Student: Which surface does this antibody Fv cover on its target, an H-NS family nucleoid-associated regulatory protein from Bradyrhizobium?

The target sequence is: MRDYQSMSLDDLLLHHHEISETIQQRTNLKSHLTKPRKAYPPVRPKYRNPNNPSQTWCGRGSQPRWVHDLLAAGTTLEDIKLT

The starting design is: VH: EVQLQQSGPELVKPGASVKMSCKASGYTFTDSNMHWVKQKPGQGLEWIGYILPSNGETKYNEKFKGKATLTSDKSSSTAYMELSSLTSEDSAVYYCARNFTLSYWGQGTLVTVSA VL: DIVMTQSPATLSVTPGDRVSLSCRASQSIGLNLHWYRQKSHESPRLLIKYADTLMSGIPSRFSGSGSGSDFTLSINSVEPEDVGVYYCQNTYEVPFTFGSGTKLEIK

In silico complex, binder last:
Amino acid sequence: MRDYQSMSLDDLLLHHHEISETIQQRTNLKSHLTKPRKAYPPVRPKYRNPNNPSQTWCGRGSQPRWVHDLLAAGTTLEDIKLT
Amino acid sequence: EVQLQQSGPELVKPGASVKMSCKASGYTFTDSNMHWVKQKPGQGLEWIGYILPSNGETKYNEKFKGKATLTSDKSSSTAYMELSSLTSEDSAVYYCARNFTLSYWGQGTLVTVSA
Amino acid sequence: DIVMTQSPATLSVTPGDRVSLSCRASQSIGLNLHWYRQKSHESPRLLIKYADTLMSGIPSRFSGSGSGSDFTLSINSVEPEDVGVYYCQNTYEVPFTFGSGTKLEIK
């Protein structure tokens, strides 16, 4: 039995991604899936906060507040981009 | 490719002023900031300040307030630094460099202050 | 102002040696530490940004580590082309101070 109410958001997103990939694989044998939403965990963060390295961003979706604050202070996305 | 081309060497007398340039190419000038760095002959690096070309905002090392003035011209993608009231302590190579990580550097402008 | 202290001031090595260059900040700066190398008569070149991120085009023998106030640049097998002066720089707060440099030379 799965208790989704006690799981962290990150764990929920990982499970959602795994289920979605399985469904996509089963339906992609027919090559027609439109994907308005993908619940992918960030496999490769694109940016990292140099003031708090646990904060990362994949570069998609809404810009995190820590990114906005760094940009407002003069840092650029290219500066904080992970390679 | 990103390039920063600095103006040529300057030989100036004490008490004068000098204005040097740093012409940027290969990126959107207003999406970045430009830093200036001093290096006296045979010595280390000293951060002067930066300018944000998008709005003209500047930050200075307090040591250089009143000595250095940073400006830019969006239409020519060029950053400028003016040094005033020159003394022999201002004899150095001055670099422009792009962004907080100083990921690209100009070739340097040599300033020699000589009586 | 944040003081960046580099040691040693000079490091004389033999090609193939593994070396470590130290940089200490007078207060915690997180990962806001960058490493540059300046070869004779050249502009400085960014090697590593934000303590540990190796720049494109820099050989993989270079690596960076540390966070907070203690940082290390490592070269796992020095080559003759690595001679130069190595600087660290804080970008945690203005002024964005440099260390005094470590001169790397070949015996």

Tutor: It covers two stretches of the target: a loop from Arg48 to Pro53, and the region from Gly74 to Thr83, which includes the acidic Glu78 and Asp79. Numbering is sequential along each chain. H: and L: mark the binder's heavy and light chains, and target residues have no prefix. All structures and effects on binding are a model's plausible estimates, not measurements.

Student: Each trial builds on the best design so far, the template. What does L:T53V do to the starting one?

Tutor: It brings a predicted gain and enters the template. In CDR-L2, L:Thr53 only grazes Arg48, Leu82 and Thr83, whereas valine packs against Leu82. Swapping a hydroxyl for a methyl probably suits that hydrophobic neighbour.

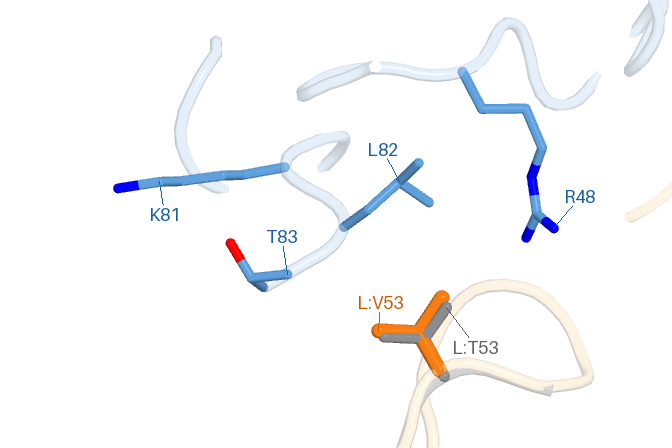
L:T53V beside Arg48, Leu82 and Thr83, with the old side chain gray, the new one orange and target residues blue. The close-ups each come from a single predicted structure, whose polar contacts are dashed; the description keeps to bonds found in a majority of the models.

Student: What about H:F100R/L:Y50K?

Tutor: That is a large predicted loss. H:Phe100 in CDR-H3 rests on Gly74 and Thr75, and its backbone hydrogen-bonds to Asp79. L:Tyr50 in CDR-L2 lies against Pro50, Asp79 and Ile80, with a backbone bond to Arg48. With both rings replaced by positive side chains, no reliable placement emerges, and this trial cannot apportion the blame.

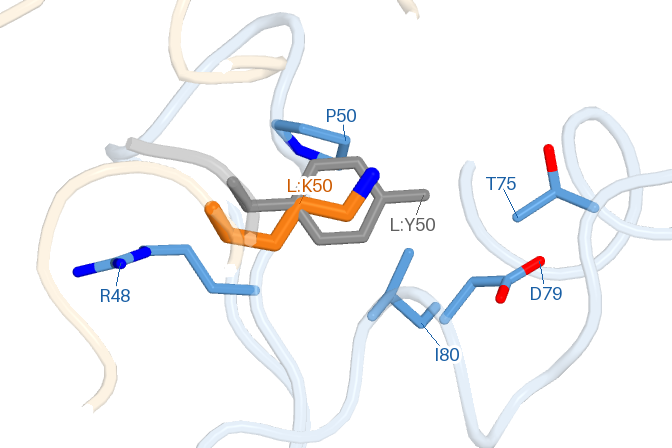
L:Y50K with Arg48, Pro50, Asp79 and Ile80.

Student: And H:F100P?

Tutor: It underperforms badly in silico. Proline scarcely reaches Gly74, Thr75 or Asp79, and neighbouring H:Thr101 loses its backbone bond to Asp79. Proline has no amide hydrogen and restricts the backbone, which probably disturbs the loop's grip.

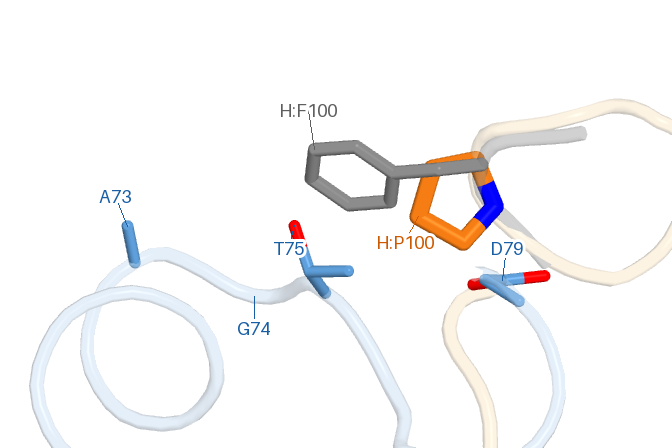
H:F100P with Gly74, Thr75 and Asp79.

Student: How does H:F100R/L:E93Q fare?

Tutor: It outperforms the template in silico, and both changes carry forward. H:Arg100 gives up the backbone bond to Asp79 but packs on Thr75 and hydrogen-bonds to it and to the Ala73 backbone. H:Asn99 and L:Lys49 also settle against Asp79. Position 93 in CDR-L3 has no lasting contact before or after, so arginine's long, polar reach is the likelier explanation, though neither change is isolated. The earlier paired loss now points toward L:Y50K.

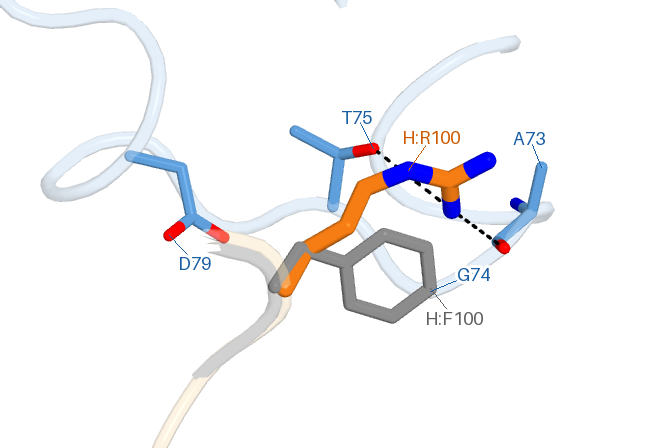
H:F100R with Ala73, Gly74, Thr75 and Asp79.

Student: What happens with L:Y50M?

Tutor: The prediction is essentially level, so tyrosine stays. Methionine keeps the Arg48 backbone bond and the packing on Pro50 and Asp79. It loses Ile80, and L:Lys49 loses its bond to the Asp79 backbone. A flexible, uncharged chain can apparently stand in for the ring.

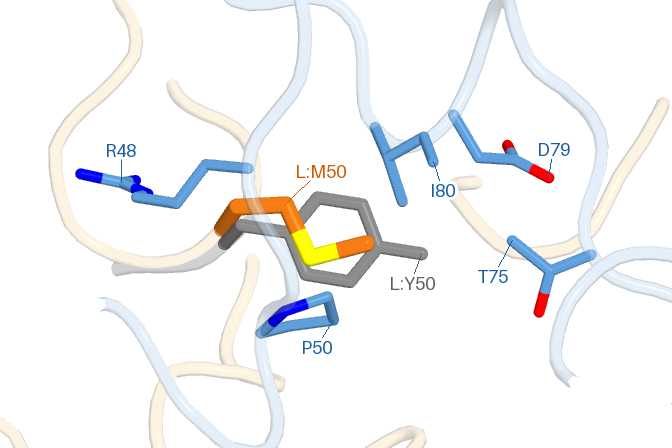
L:Y50M with Arg48, Pro50, Asp79 and Ile80.

Student: And H:N33L, in CDR-H1?

Tutor: It ties in silico and is not kept. Asparagine's hydrogen bond to the Gly74 backbone gives way to leucine packing on Gly74. H:Arg100 trades its Ala73 bond for a backbone bond to Asp79, H:Tyr104 bonds to Glu78, and L:Asn32 stops packing on Pro50. These shifts may simply cancel.

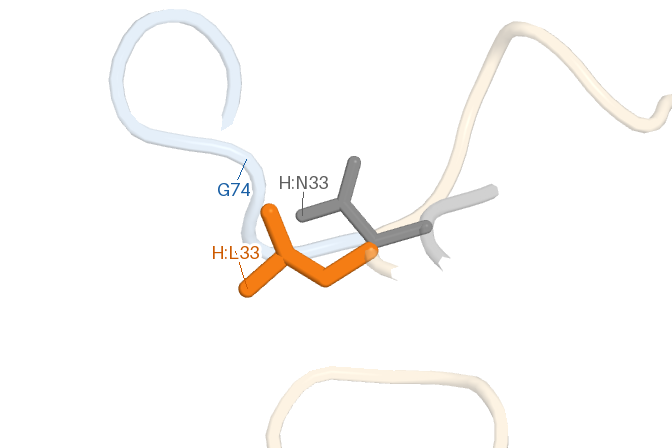
H:N33L beside Gly74.

Student: What comes of H:S32R/L:Y50R?

Tutor: A large predicted loss, with no dependable bound arrangement. H:Ser32 in CDR-H1 only brushes Thr76, while L:Tyr50 bridges both target stretches. A positive charge at light position 50 may sit badly near Arg48 and Pro50, as the lysine variant also suggests, but both come with a second change.

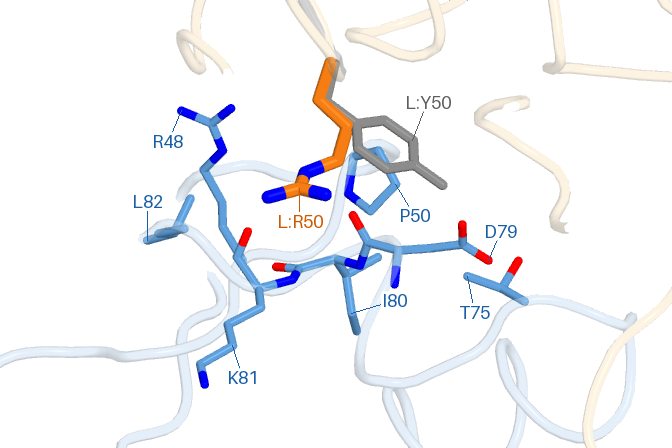
L:Y50R, laid onto the earlier design's pose, with Arg48, Pro50, Asp79 and Ile80.

Student: How about L:L31F?

Tutor: It underperforms by a wide margin in silico. Like leucine, phenylalanine at this CDR-L1 position packs on Arg48, Pro50 and Pro53 and makes a backbone-to-backbone bond with Pro50, so local contacts do not explain it. Farther away, H:Arg100 loses its Ala73 bond and Thr75 packing, and L:Lys49 stops packing on Asp79. The bulkier ring perhaps nudges the whole binder.

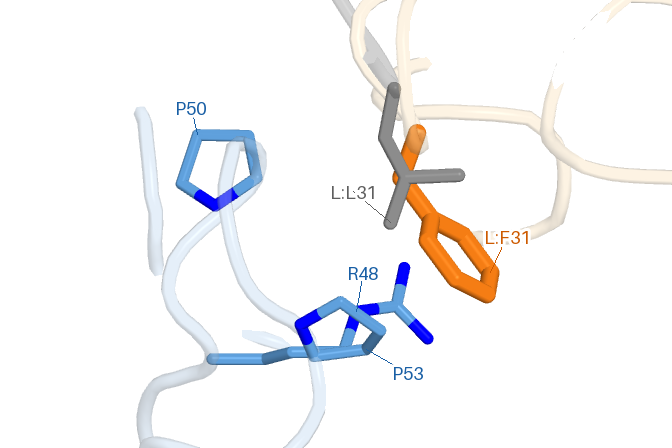
L:L31F with Arg48, Pro50 and Pro53.

Student: What does L:Y50L give?

Tutor: A predicted loss. Leucine retains Pro50, Ile80 and the Arg48 backbone bond but misses Asp79. L:Lys49 loses both its packing and its bond there, although H:Arg100 gains a backbone bond to Asp79. Since methionine drops Ile80 at no evident cost, reaching Asp79 seems to matter more.

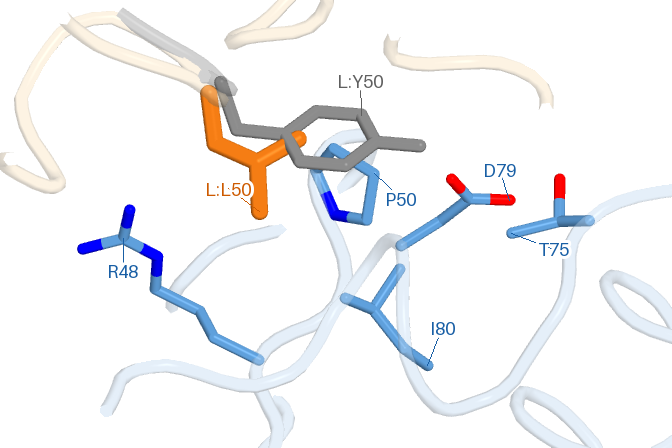
L:Y50L with Arg48, Pro50, Asp79 and Ile80.

Student: And L:L31I/L:Y50W?

Tutor: The pair underperforms in silico. Isoleucine keeps Pro50 and Pro53 packing but loses Arg48 and the backbone bond to Pro50. Tryptophan packs on Pro50 and Asp79 and bonds to the Asp79 backbone, but gives up Arg48 and Ile80. L:Asn32 lets go of Pro50 and Asn51, and H:Arg100 of Ala73. New heavy-chain contacts with Gly74 and Asp79 apparently cannot offset the looser hold on the proline-rich loop. Either change could be responsible.

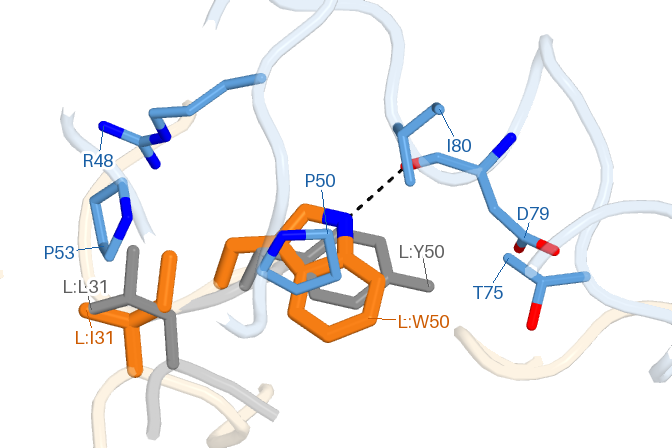
L:L31I/L:Y50W with Arg48, Pro50, Pro53, Asp79 and Ile80.

Student: What is the effect of L:V53I?

Tutor: There is no appreciable predicted difference, and valine remains. Both side chains pack against Leu82, so the extra carbon seems to add little.

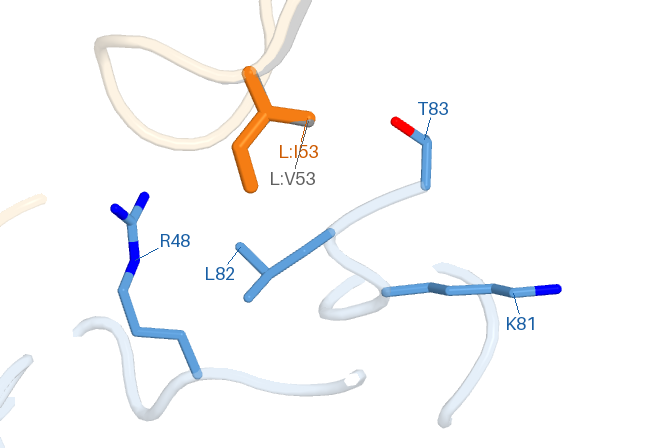
L:V53I with Arg48, Leu82 and Thr83.

Student: How does H:S32K/H:S103D do?

Tutor: The predicted loss is large. H:Lys32 forms a salt bridge with Glu78, where serine only skimmed Thr76. But CDR-H3's H:Ser103, which lightly touched Glu78, becomes a negative charge beside it. H:Arg100 also loses Thr75 packing, and H:Thr101 its backbone bond to Asp79. Repulsion is a plausible cause, though the lysine is not cleared.

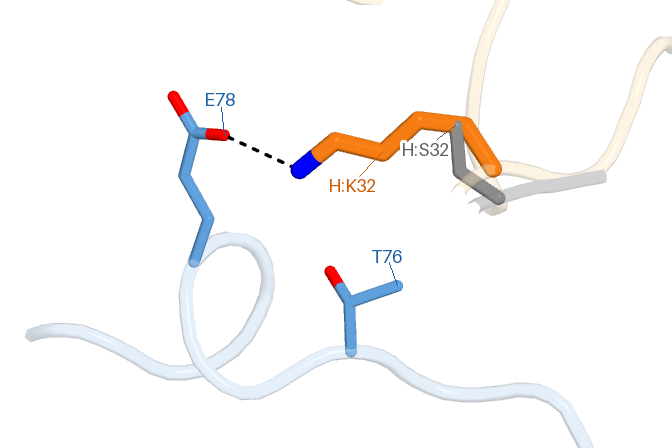
H:S32K with Thr76 and Glu78.

Student: What about H:Y104R?

Tutor: It comes out even in silico, leaving the template as it is. This CDR-H3 tyrosine hardly meets Glu78, and arginine finds no stable contact. An opposite charge nearby does not guarantee a salt bridge.

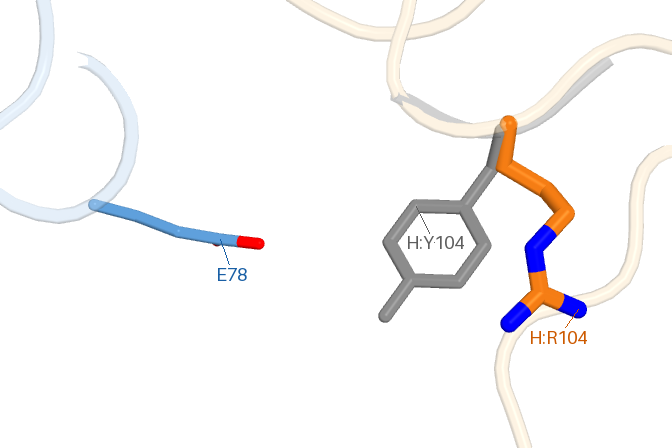
H:Y104R near Glu78.

Student: And H:R100Y/L:K49H?

Tutor: It underperforms severely in silico, and the model cannot place the binder convincingly. Besides arginine's bonds to Ala73 and Thr75, the pair removes framework residue L:Lys49, which bonds to the backbones of Glu78, Asp79 and Lys81. Shorter, mostly neutral histidine probably cannot serve all three carbonyls, but its share of the loss is unknown.

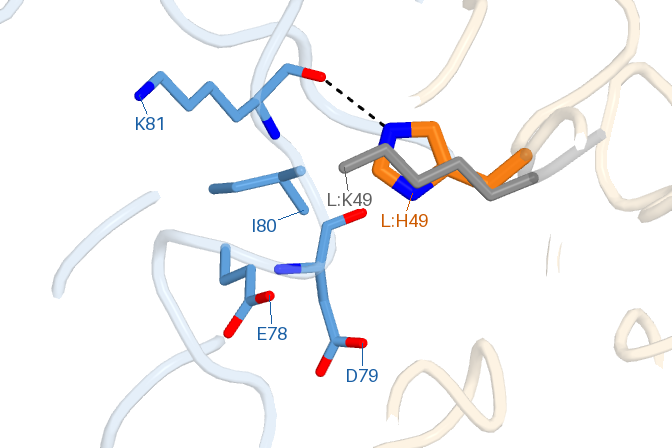
L:K49H with Glu78, Asp79 and Lys81.

Student: What follows from H:R98N/H:T101H?

Tutor: A large predicted loss, with no trustworthy arrangement to inspect. In the template's CDR-H3, H:Arg98 forms a salt bridge with Glu78, while H:Thr101 packs on Asp79 and bonds to it through both backbone and side chain. Asparagine lacks the charge and histidine may be too bulky, so either or both could undo the hold on the acidic pair.

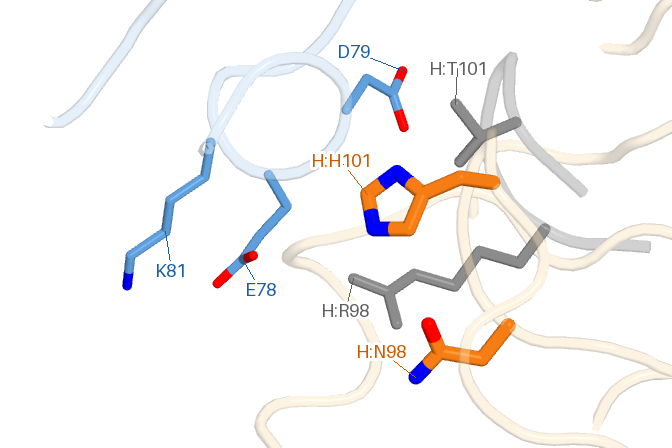
H:R98N/H:T101H with Glu78, Asp79 and Lys81.

Student: How does H:M34I/L:V53I compare?

Tutor: It draws level in silico and is not adopted. Position 34 in CDR-H1 has no sustained target contact as either residue. L:Ile53 now packs on Arg48 as well as Leu82, while H:Asn99 slips off Asp79, with no evident net benefit.

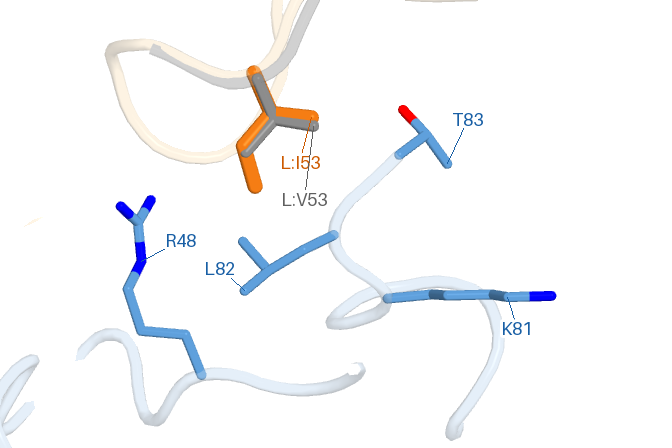
L:V53I with Arg48, Lys81, Leu82 and Thr83.

Student: Which design is best overall?

Tutor: The one carrying L:T53V/H:F100R/L:E93Q. It far outperforms the start in silico, although its predicted interface is only moderately confident.

Its sequence is: VH: EVQLQQSGPELVKPGASVKMSCKASGYTFTDSNMHWVKQKPGQGLEWIGYILPSNGETKYNEKFKGKATLTSDKSSSTAYMELSSLTSEDSAVYYCARNRTLSYWGQGTLVTVSA VL: DIVMTQSPATLSVTPGDRVSLSCRASQSIGLNLHWYRQKSHESPRLLIKYADVLMSGIPSRFSGSGSGSDFTLSINSVEPEDVGVYYCQNTYQVPFTFGSGTKLEIK

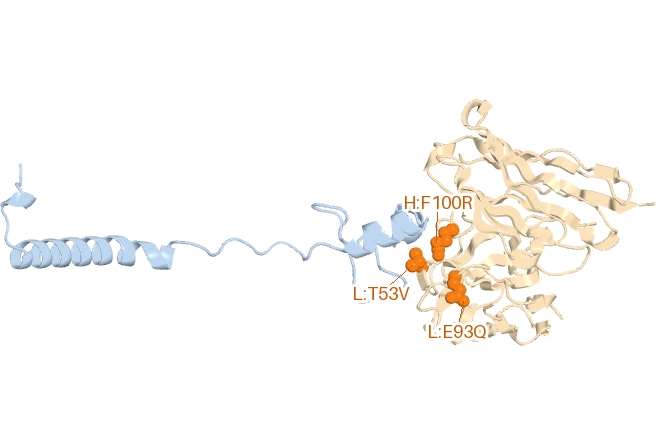
The final complex, with the target pale blue, the binder pale orange and side chains that differ from the start as orange spheres.

Student: So what does this target want from a binder?

Tutor: The predictions favor holding both stretches at once. Around Glu78 and Asp79, they favor positive and hydrogen-bonding partners: H:Arg98, the small hydroxyl-bearing H:Thr101, and L:Lys49 for the backbone carbonyls. H:Arg100 offers a long donor for Ala73 and Thr75, while Gly74 accepts asparagine or leucine at heavy position 33.

On the proline-rich loop, they favor leucine at light position 31, supported by L:Asn32 at Asn51 and L:Asp52 in a salt bridge with Arg48. Light position 50 suits tyrosine or methionine, spanning Pro50 and Asp79, and light position 53 suits valine or isoleucine against Leu82.

They disfavor proline at heavy position 100, phenylalanine at light position 31 and leucine at light position 50. On evidence from paired changes only, they also argue against a positive charge at light position 50, an acid beside Glu78, and replacing the residues that grip the acidic pair.